# Designing a minibinder for bacterial L-asparaginase/GlutRNAGln amidotransferase subunit D

The binder covers an exposed strand edge, two neighbouring helices and adjoining loops on bacterial L-asparaginase/GlutRNAGln amidotransferase subunit D. This surface mixes hydrophobic side chains with arginines and glutamates.

Target sequence: MHRVHLITTGGTIEKRYVEQDGSMENTVPQIRRCLSMLRLPDTAITVEELMNIDSLVMTNDHRKLIAERVLAQATEGTPVLVTHGTDTVVETGKVVAETLAQHSAAATVPVVFTGAMTPFGIEGSDALQNLTEALLATRMLPGGVYLAFHGQVFPIANVRKDRENSRFLRID

Starting binder, 83 residues: GERARYRMSTFEWTERDGRYILKERAVILDLEWDPDRDEWVATGVRVYEREYEGGRDPFDSREVPYDEEEAEEALALYNRRRR

Predicted starting complex, target first:
Amino acid sequence: MHRVHLITTGGTIEKRYVEQDGSMENTVPQIRRCLSMLRLPDTAITVEELMNIDSLVMTNDHRKLIAERVLAQATEGTPVLVTHGTDTVVETGKVVAETLAQHSAAATVPVVFTGAMTPFGIEGSDALQNLTEALLATRMLPGGVYLAFHGQVFPIANVRKDRENSRFLRID
Amino acid sequence: GERARYRMSTFEWTERDGRYILKERAVILDLEWDPDRDEWVATGVRVYEREYEGGRDPFDSREVPYDEEEAEEALALYNRRRR
Repeated sequence: MHRVHLITTGGTIEKRYVEQDGSMENTVPQIRRCLSMLRLPDTAITVEELMNIDSLVMTNDHRKLIAERVLAQATEGTPVLVTHGTDTVVETGKVVAETLAQHSAAATVPVVFTGAMTPFGIEGSDALQNLTEALLATRMLPGGVYLAFHGQVFPIANVRKDRENSRFLRID
Repeated sequence: GERARYRMSTFEWTERDGRYILKERAVILDLEWDPDRDEWVATGVRVYEREYEGGRDPFDSREVPYDEEEAEEALALYNRRRR
């Protein structure tokens, strides 16, 4: 049985597109609908709905809370997936990496961040792709903190958001 | 006083007649802050089992009896981050 602890924090991946009026709602978690599109035998996912905050207004206290919750699961040996808004996901990932570096019991566990540029339910959405890739990454990666996004996996220390082109870039 | 609600769900997949069904067990705590104990206490517990297919709303959703140990574990987890 592969076990993953999924922490949801907000962002576009959580938004529900209501086609009739074209609005997006950030109040209803979409993760369960995304999961129902997948076929993951011998897999159990525990979802902790920790917060639902626009990453642009996220405070350092929010990022520290995320790190504490990640650490609690990582020290138990459970891979962790975090869904997060893309604007400041790298900032949160670095706080998490710093926190985990202080605890050797967490060193063997992959922690994977992801998000989306387009909500689930809109044609061409990247939400299902990114979630699927991030879930697979939790089975394959060594201990560390990563971002999985658009077919790529970045160590969190080596990535930045390229806002002009709506993508993430590896950096040295 | 102050009130909160905590949700934690476990998801697994099962195959039924050649179809893959996502099964959810959702634990929901209604919480109230107890200033004398400096912690949250549970004022209500509900557990739902739901089934999903194909990215749609659940096609089955029902409240089920809960295990007191399950509720205690969820409450302990919530309080651990709220100190």

All structures and outcomes here are computer predictions, not measurements. Each variant mutates the best binder so far, called the reference, and is compared with it.

## 1. p.Arg7Lys + p.Tyr20Leu + p.Glu53Lys + p.Arg56Ala

Binder Tyr20 rests on target Arg39, while Arg7, Glu53 and Arg56 only skim the target. What happens when all four change?

Result: The variant is far inferior by the score. Leu20 still meets Arg39, but hydrogen bonds to the backbone of target Leu35 and Ser36 disappear elsewhere, suggesting a disturbed fit.

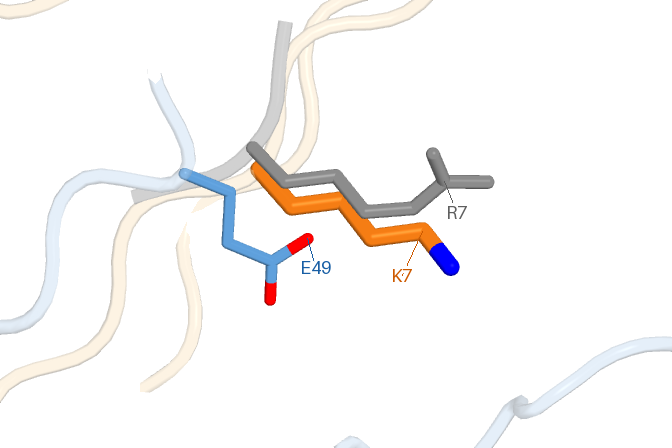
Mutation p.Arg7Lys beside target Glu49, with the old side chain gray, the new one orange and target residues blue. Dashes in these pictures mark polar contacts in a single prediction; the text goes by what most predictions agree on, which may be fewer bonds.

## 2. p.Ser9Tyr + p.Glu24Trp

Binder Ser9 pairs backbones with target Val47, and binder Glu24 grazes target Arg32. How do two aromatics fare here?

Result: By the score, they are far inferior. No reliable pose emerges, so contacts cannot explain why.

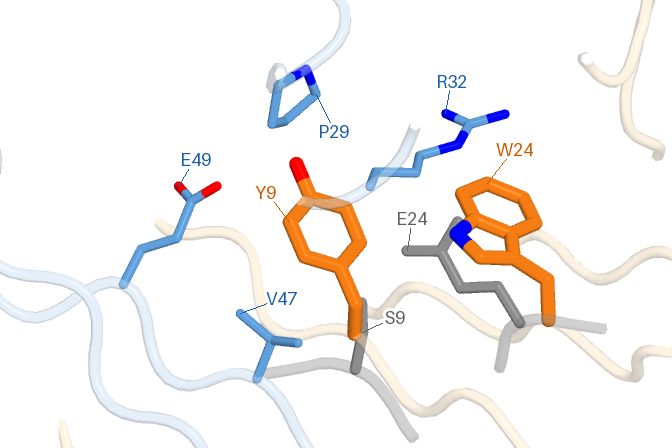
Mutations p.Ser9Tyr + p.Glu24Trp near target Arg32, Val47 and Glu49.

## 3. p.Trp13Met + p.Gly54Leu

Binder Trp13 sits among target Leu35, Leu38, Leu40 and Ile45, hydrogen-bonding to the backbone there. Binder Gly54 bonds to target Ser36. What do methionine and leucine do instead?

Result: This pair is far inferior by the score, and its placement is uncertain. Losing tryptophan's broad ring and hydrogen-bond donor is one plausible cause.

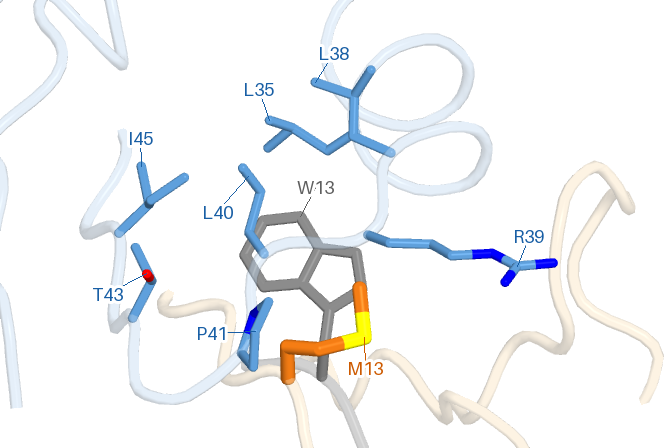
Mutation p.Trp13Met among target Leu35, Leu38, Leu40 and Ile45.

## 4. p.Glu12Thr + p.Trp13Ile + p.Tyr20Glu + p.Asp57Lys

Binder Glu12, Trp13 and Tyr20 cover target Ala44, the leucine cluster and Arg39, respectively; binder Asp57 brushes target Arg16 and Arg33. What follows from replacing them?

Result: The score marks the variant as far inferior. It has no dependable pose, perhaps because two aromatic contacts are removed together.

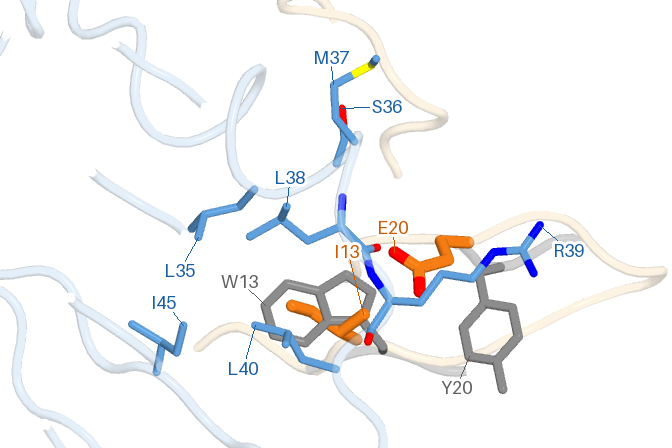
Mutations p.Trp13Ile + p.Tyr20Glu, overlaid on the reference pose, near target Leu38, Arg39 and Leu40.

## 5. p.Tyr6Phe + p.Tyr20Trp

Binder Tyr6 hydrogen-bonds to target Glu48, and Tyr20, on the binder's second strand, lies against target Arg39. Does the type of ring matter?

Result: Superior by the score, this variant becomes the reference. Phe6 leans on Glu48, and Trp20 reaches target Pro41 as well as Arg39. The wider ring may bury more of that loop, though either mutation could be responsible.

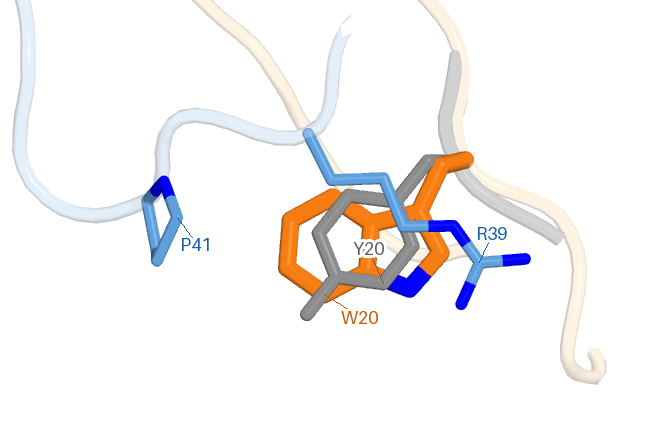
Mutation p.Tyr20Trp beside target Arg39 and Pro41.

## 6. p.Phe11Asp + p.Gly55Val

Binder Phe11 covers target Arg32, Leu35 and Val47, while the binder's Gly55 backbone bonds to target Arg33 and Ser36. How do aspartate and valine compare?

Result: They are far inferior by the score. Asp11 forms a salt bridge with Arg32, and Val55 meets target Met37 and Phe120. These contacts probably cannot repay the lost hydrophobic cover and loop hydrogen bonds.

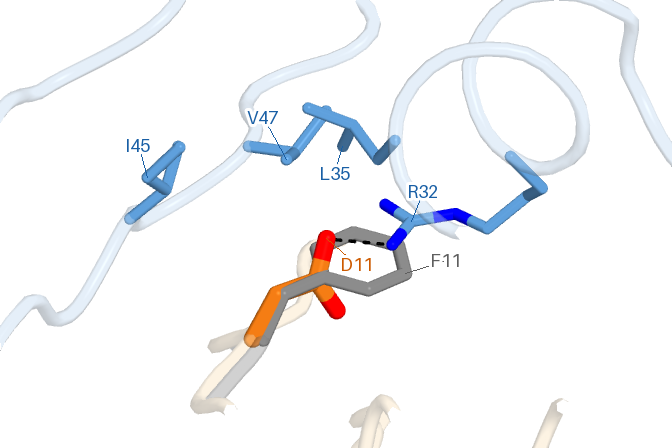
Mutation p.Phe11Asp near target Arg32, Leu35 and Val47.

## 7. p.Tyr52Gln + p.Asp57Arg

On the binder's third strand, Tyr52 lies against target Arg32 and Ser36; in the following loop, Asp57 forms a salt bridge with target Arg16. What does changing both do?

Result: The variant is inferior by the score. Gln52 hydrogen-bonds to Arg32, and Arg57 merely grazes target Glu25. Lost ring packing or added positive charge near the target's arginines may be the cost.

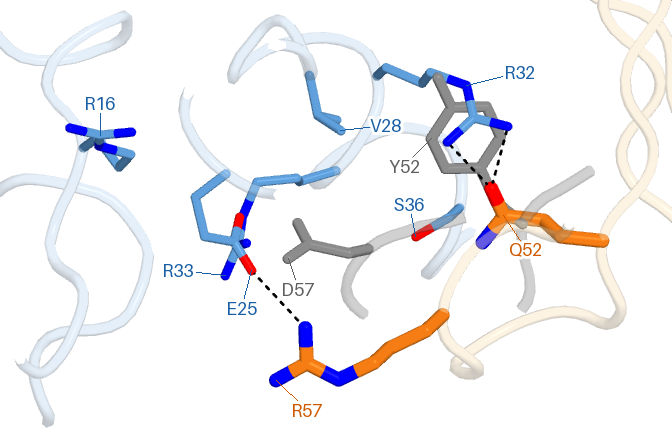
Mutations p.Tyr52Gln + p.Asp57Arg near target Arg16, Arg32 and Ser36.

## 8. p.Phe11Met + p.Arg80His

Binder Phe11 contacts target Arg32, Leu35 and Val47, and Arg80, in the binder's tail, skims target Arg69. What comes of methionine and histidine?

Result: The pair is superior by the score and is carried forward. Met11 gives up Leu35 but keeps the other contacts, His80 lightly meets target Arg69 and Ala72, and binder Leu77 reaches target Glu48. Removing a positive charge near Arg69 may help, but neither mutation is tested alone.

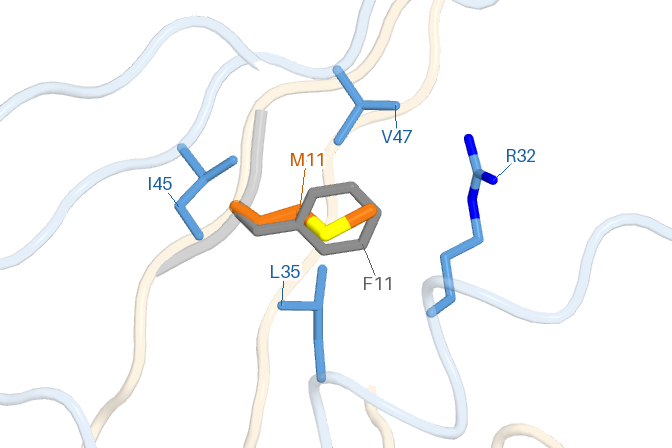
Mutation p.Phe11Met near target Arg32, Leu35 and Val47.

## 9. p.Arg7Lys + p.Met11Phe

Binder Arg7 pairs backbones with target Glu49, and binder Met11 rests on target Arg32 and Val47. What if lysine enters and phenylalanine returns?

Result: By the score, the combination is inferior. Phe11 regains target Leu35, but Lys7 loses the backbone bond, suggesting looser pairing at that end of the strand.

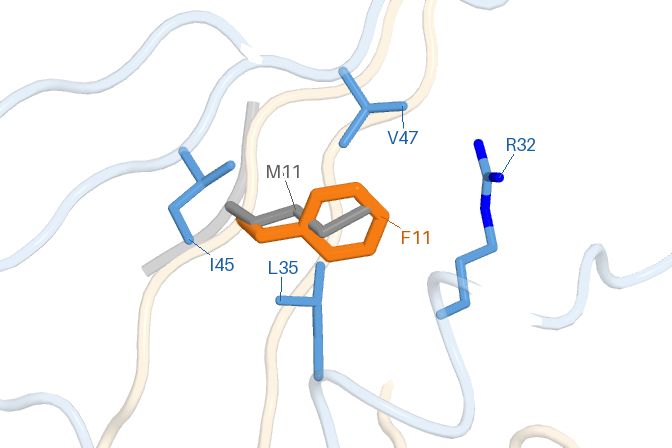
Mutation p.Met11Phe near target Arg32, Leu35 and Val47.

## 10. p.Glu12Tyr + p.Trp13Phe + p.Trp20Leu + p.Arg81Ile

Binder Glu12 touches target Ala44, the two tryptophans cover the target's leucine cluster and loop, and binder Arg81 meets target Leu50, Leu65 and Arg69. How do these replacements perform?

Result: They prove inferior by the score. Three positions keep their partners, but Phe13 loses the hydrogen bonds and touches only target Leu38 and Leu40. Its smaller ring, lacking an NH, is a likely contributor.

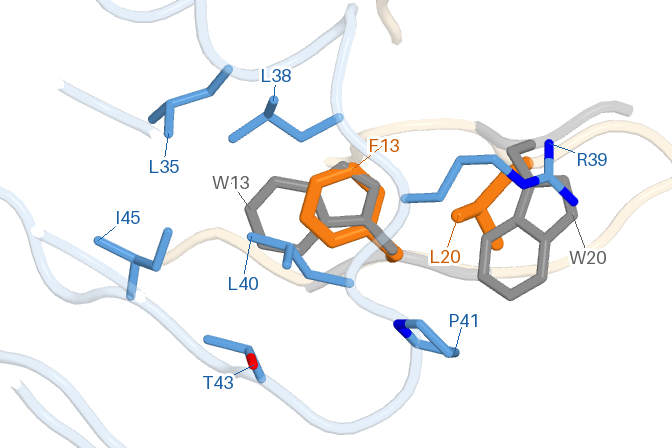
Mutations p.Trp13Phe + p.Trp20Leu near target Leu38, Arg39, Leu40 and Pro41.

## 11. p.Met8Ile + p.Arg50Tyr + p.Leu77Asn + p.Arg81Gly

Binder Met8 rests on target Thr46, binder Arg50 sits near target Arg32, and binder Leu77 and Arg81 both contact target Arg69. What is their replacements' joint effect?

Result: The variant is superior by the score and takes over as the reference. Ile8 spans target Thr46 and Glu48, Asn77 hydrogen-bonds to Arg69, and Tyr50 and Gly81 contribute little contact. Binder Arg7 gains a salt bridge to target Glu49, and binder Arg82 bonds to target Leu50's backbone. Less repulsion between arginines and new polar contacts may share the credit.

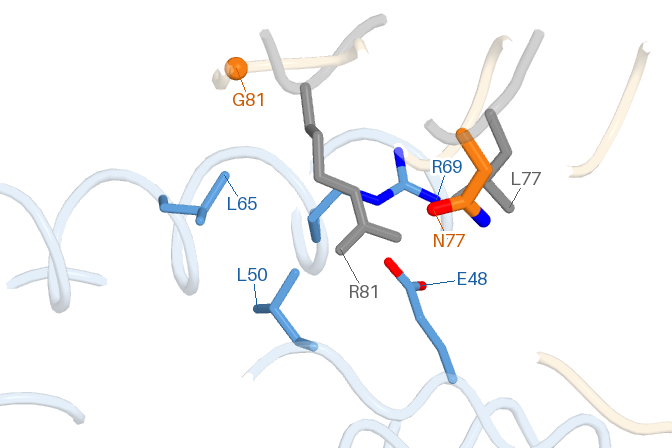
Mutations p.Leu77Asn + p.Arg81Gly near target Leu50, Leu65 and Arg69.

## 12. p.Ile8Val + p.His80Arg

Binder Ile8 covers target Thr46 and Glu48; binder His80 now lies against target Glu68 and Arg69. What do valine and arginine bring?

Result: The score rates them inferior. Val8 scarcely reaches the target, and Arg80 brings positive charge close to Arg69 despite bonding to it through its backbone. Thinner packing and repulsion could both contribute.

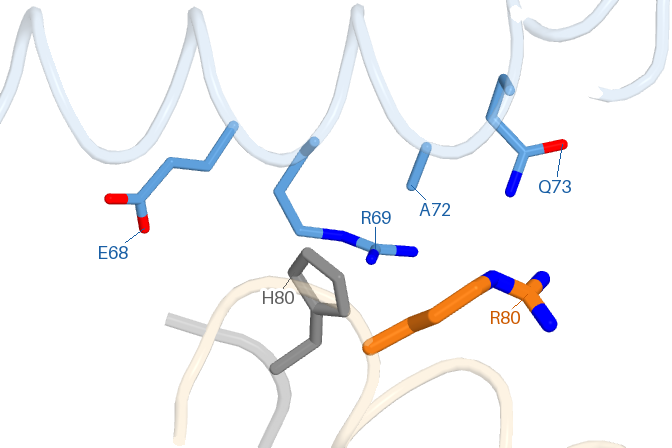
Mutation p.His80Arg near target Glu68, Arg69 and Ala72.

## 13. p.Glu12Leu + p.His80Arg

Binder Glu12 touches target Ala44, and binder His80 meets target Glu68 and Arg69. How does arginine fare with a different companion mutation?

Result: This variant is inferior by the score. Leu12 only brushes target Thr43, Arg80 moves to target Glu76, and binder Arg7 loses target Glu49, suggesting a shift that frays the strand pairing.

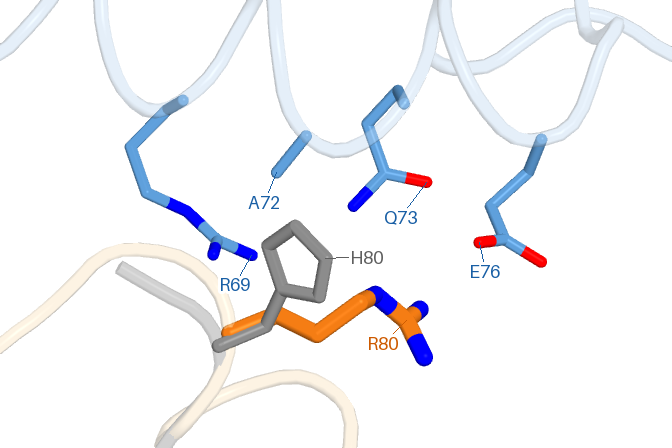
Mutation p.His80Arg near target Arg69 and Glu76, with the old binder overlaid on the new pose.

## 14. p.Trp20Tyr + p.Arg56Ala

Binder Trp20 spans target Arg39 and Pro41, while binder Arg56 skims target Arg33 and Ser36. What happens with smaller residues?

Result: The variant is about level by the score, so the reference stays. Tyr20 keeps only Arg39, and Ala56 remains peripheral. The Pro41 contact thus appears dispensable here.

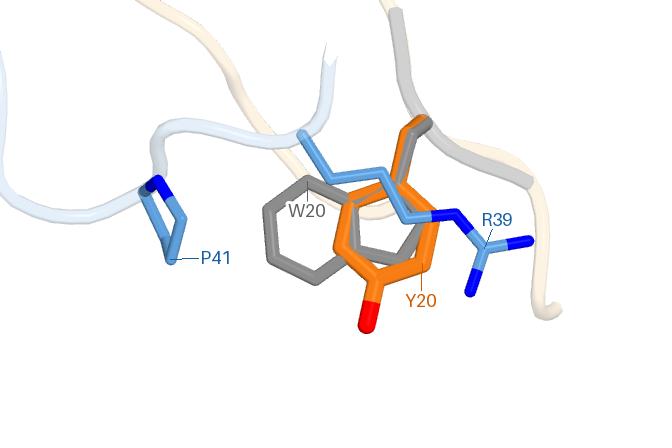
Mutation p.Trp20Tyr beside target Arg39 and Pro41.

## 15. p.Phe6Asp + p.His80Glu

Binder Phe6 leans on target Glu48, and binder His80 on target Glu68 and Arg69. How do acids suit these sites?

Result: They are inferior by the score. Asp6 makes no lasting contact, possibly repelled by Glu48, and neighbouring Arg7 loses its backbone bond to target Glu49. Glu80 meets target Ala72 and bonds to Arg69 through its backbone, without a salt bridge.

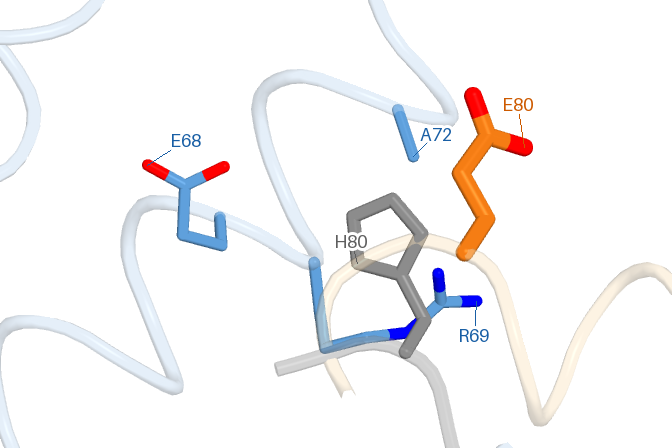
Mutation p.His80Glu near target Glu68, Arg69 and Ala72.

## 16. p.Arg7Gln + p.Ser9Tyr + p.Trp13Glu + p.Gly54His

Binder Arg7, Ser9 and Gly54 bond to target Glu49, Val47 and Ser36, respectively, and binder Trp13 occupies the leucine cluster. What does exchanging all four do?

Result: By the score, the variant is far inferior. Gln7 and Tyr9 preserve strand pairing, His54 bonds to target Met37, and Glu13 forms a salt bridge with target Arg39. That charge pair probably cannot replace tryptophan's hydrophobic burial.

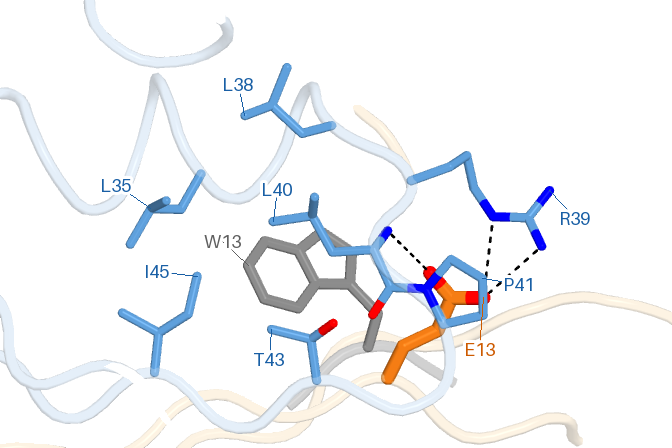
Mutation p.Trp13Glu near target Leu35, Leu38, Arg39 and Leu40.

## 17. p.Gly54Asn + p.Asp57Ala

In the binder's loop, Gly54 bonds to target Ser36, and Asp57 forms salt bridges with target Arg16 and Arg33. How do asparagine and alanine compare?

Result: The score is essentially unchanged, and the reference is kept. Both new residues make only glancing contact, so these bonds may add little, as is common for exposed polar contacts.

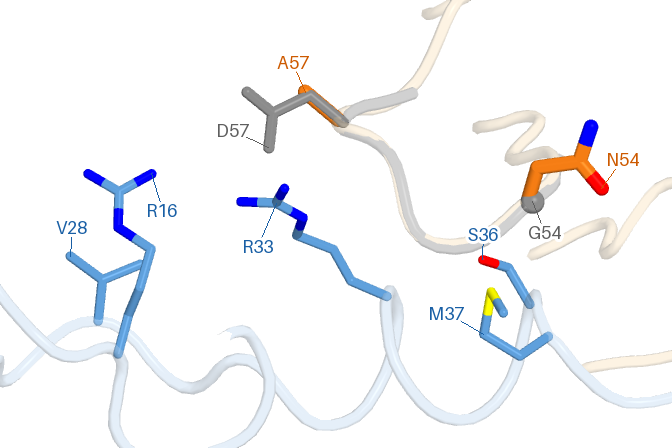
Mutations p.Gly54Asn + p.Asp57Ala near target Arg16, Arg33 and Ser36.

## What does this target want from a binder?

Variant 11 is the best overall, far superior to the start by the score, with a confidently predicted interface. It carries p.Tyr6Phe + p.Met8Ile + p.Phe11Met + p.Tyr20Trp + p.Arg50Tyr + p.Leu77Asn + p.Arg80His + p.Arg81Gly.

Final sequence: GERARFRISTMEWTERDGRWILKERAVILDLEWDPDRDEWVATGVRVYEYEYEGGRDPFDSREVPYDEEEAEEALANYNHGRR

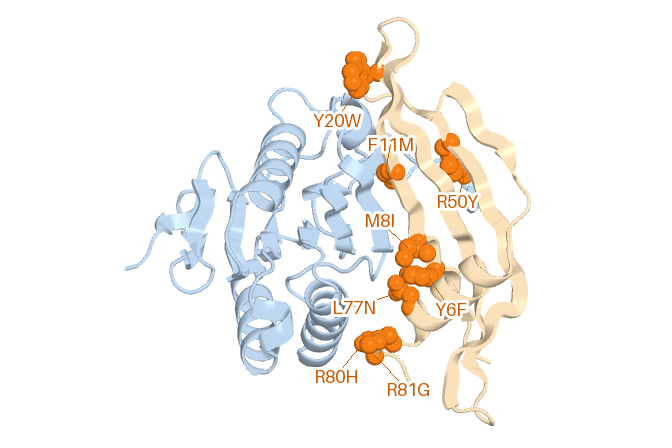
The final complex, with the target pale blue, the binder pale orange and side chains changed from the start as orange spheres.

The predictions favor a binder strand paired with target Ile45, Val47 and Glu49, anchored by binder Trp13 in the leucine cluster. Every variant replacing that tryptophan is inferior, though none changes it alone. Along the strand, the favored set is Phe6, Arg7, Ile8, Ser9 and a hydrophobic residue such as Met11. Elsewhere on the binder, the predictions favor aromatics at 20 and 52, and Asn77 and His80 facing target Arg69.

They disfavor combinations that put acids at binder positions 6, 11 or 13, lysine at 7, or positive charge at 57 or 80 near the target's arginines. In these models, a new salt bridge is a poor trade for hydrophobic packing.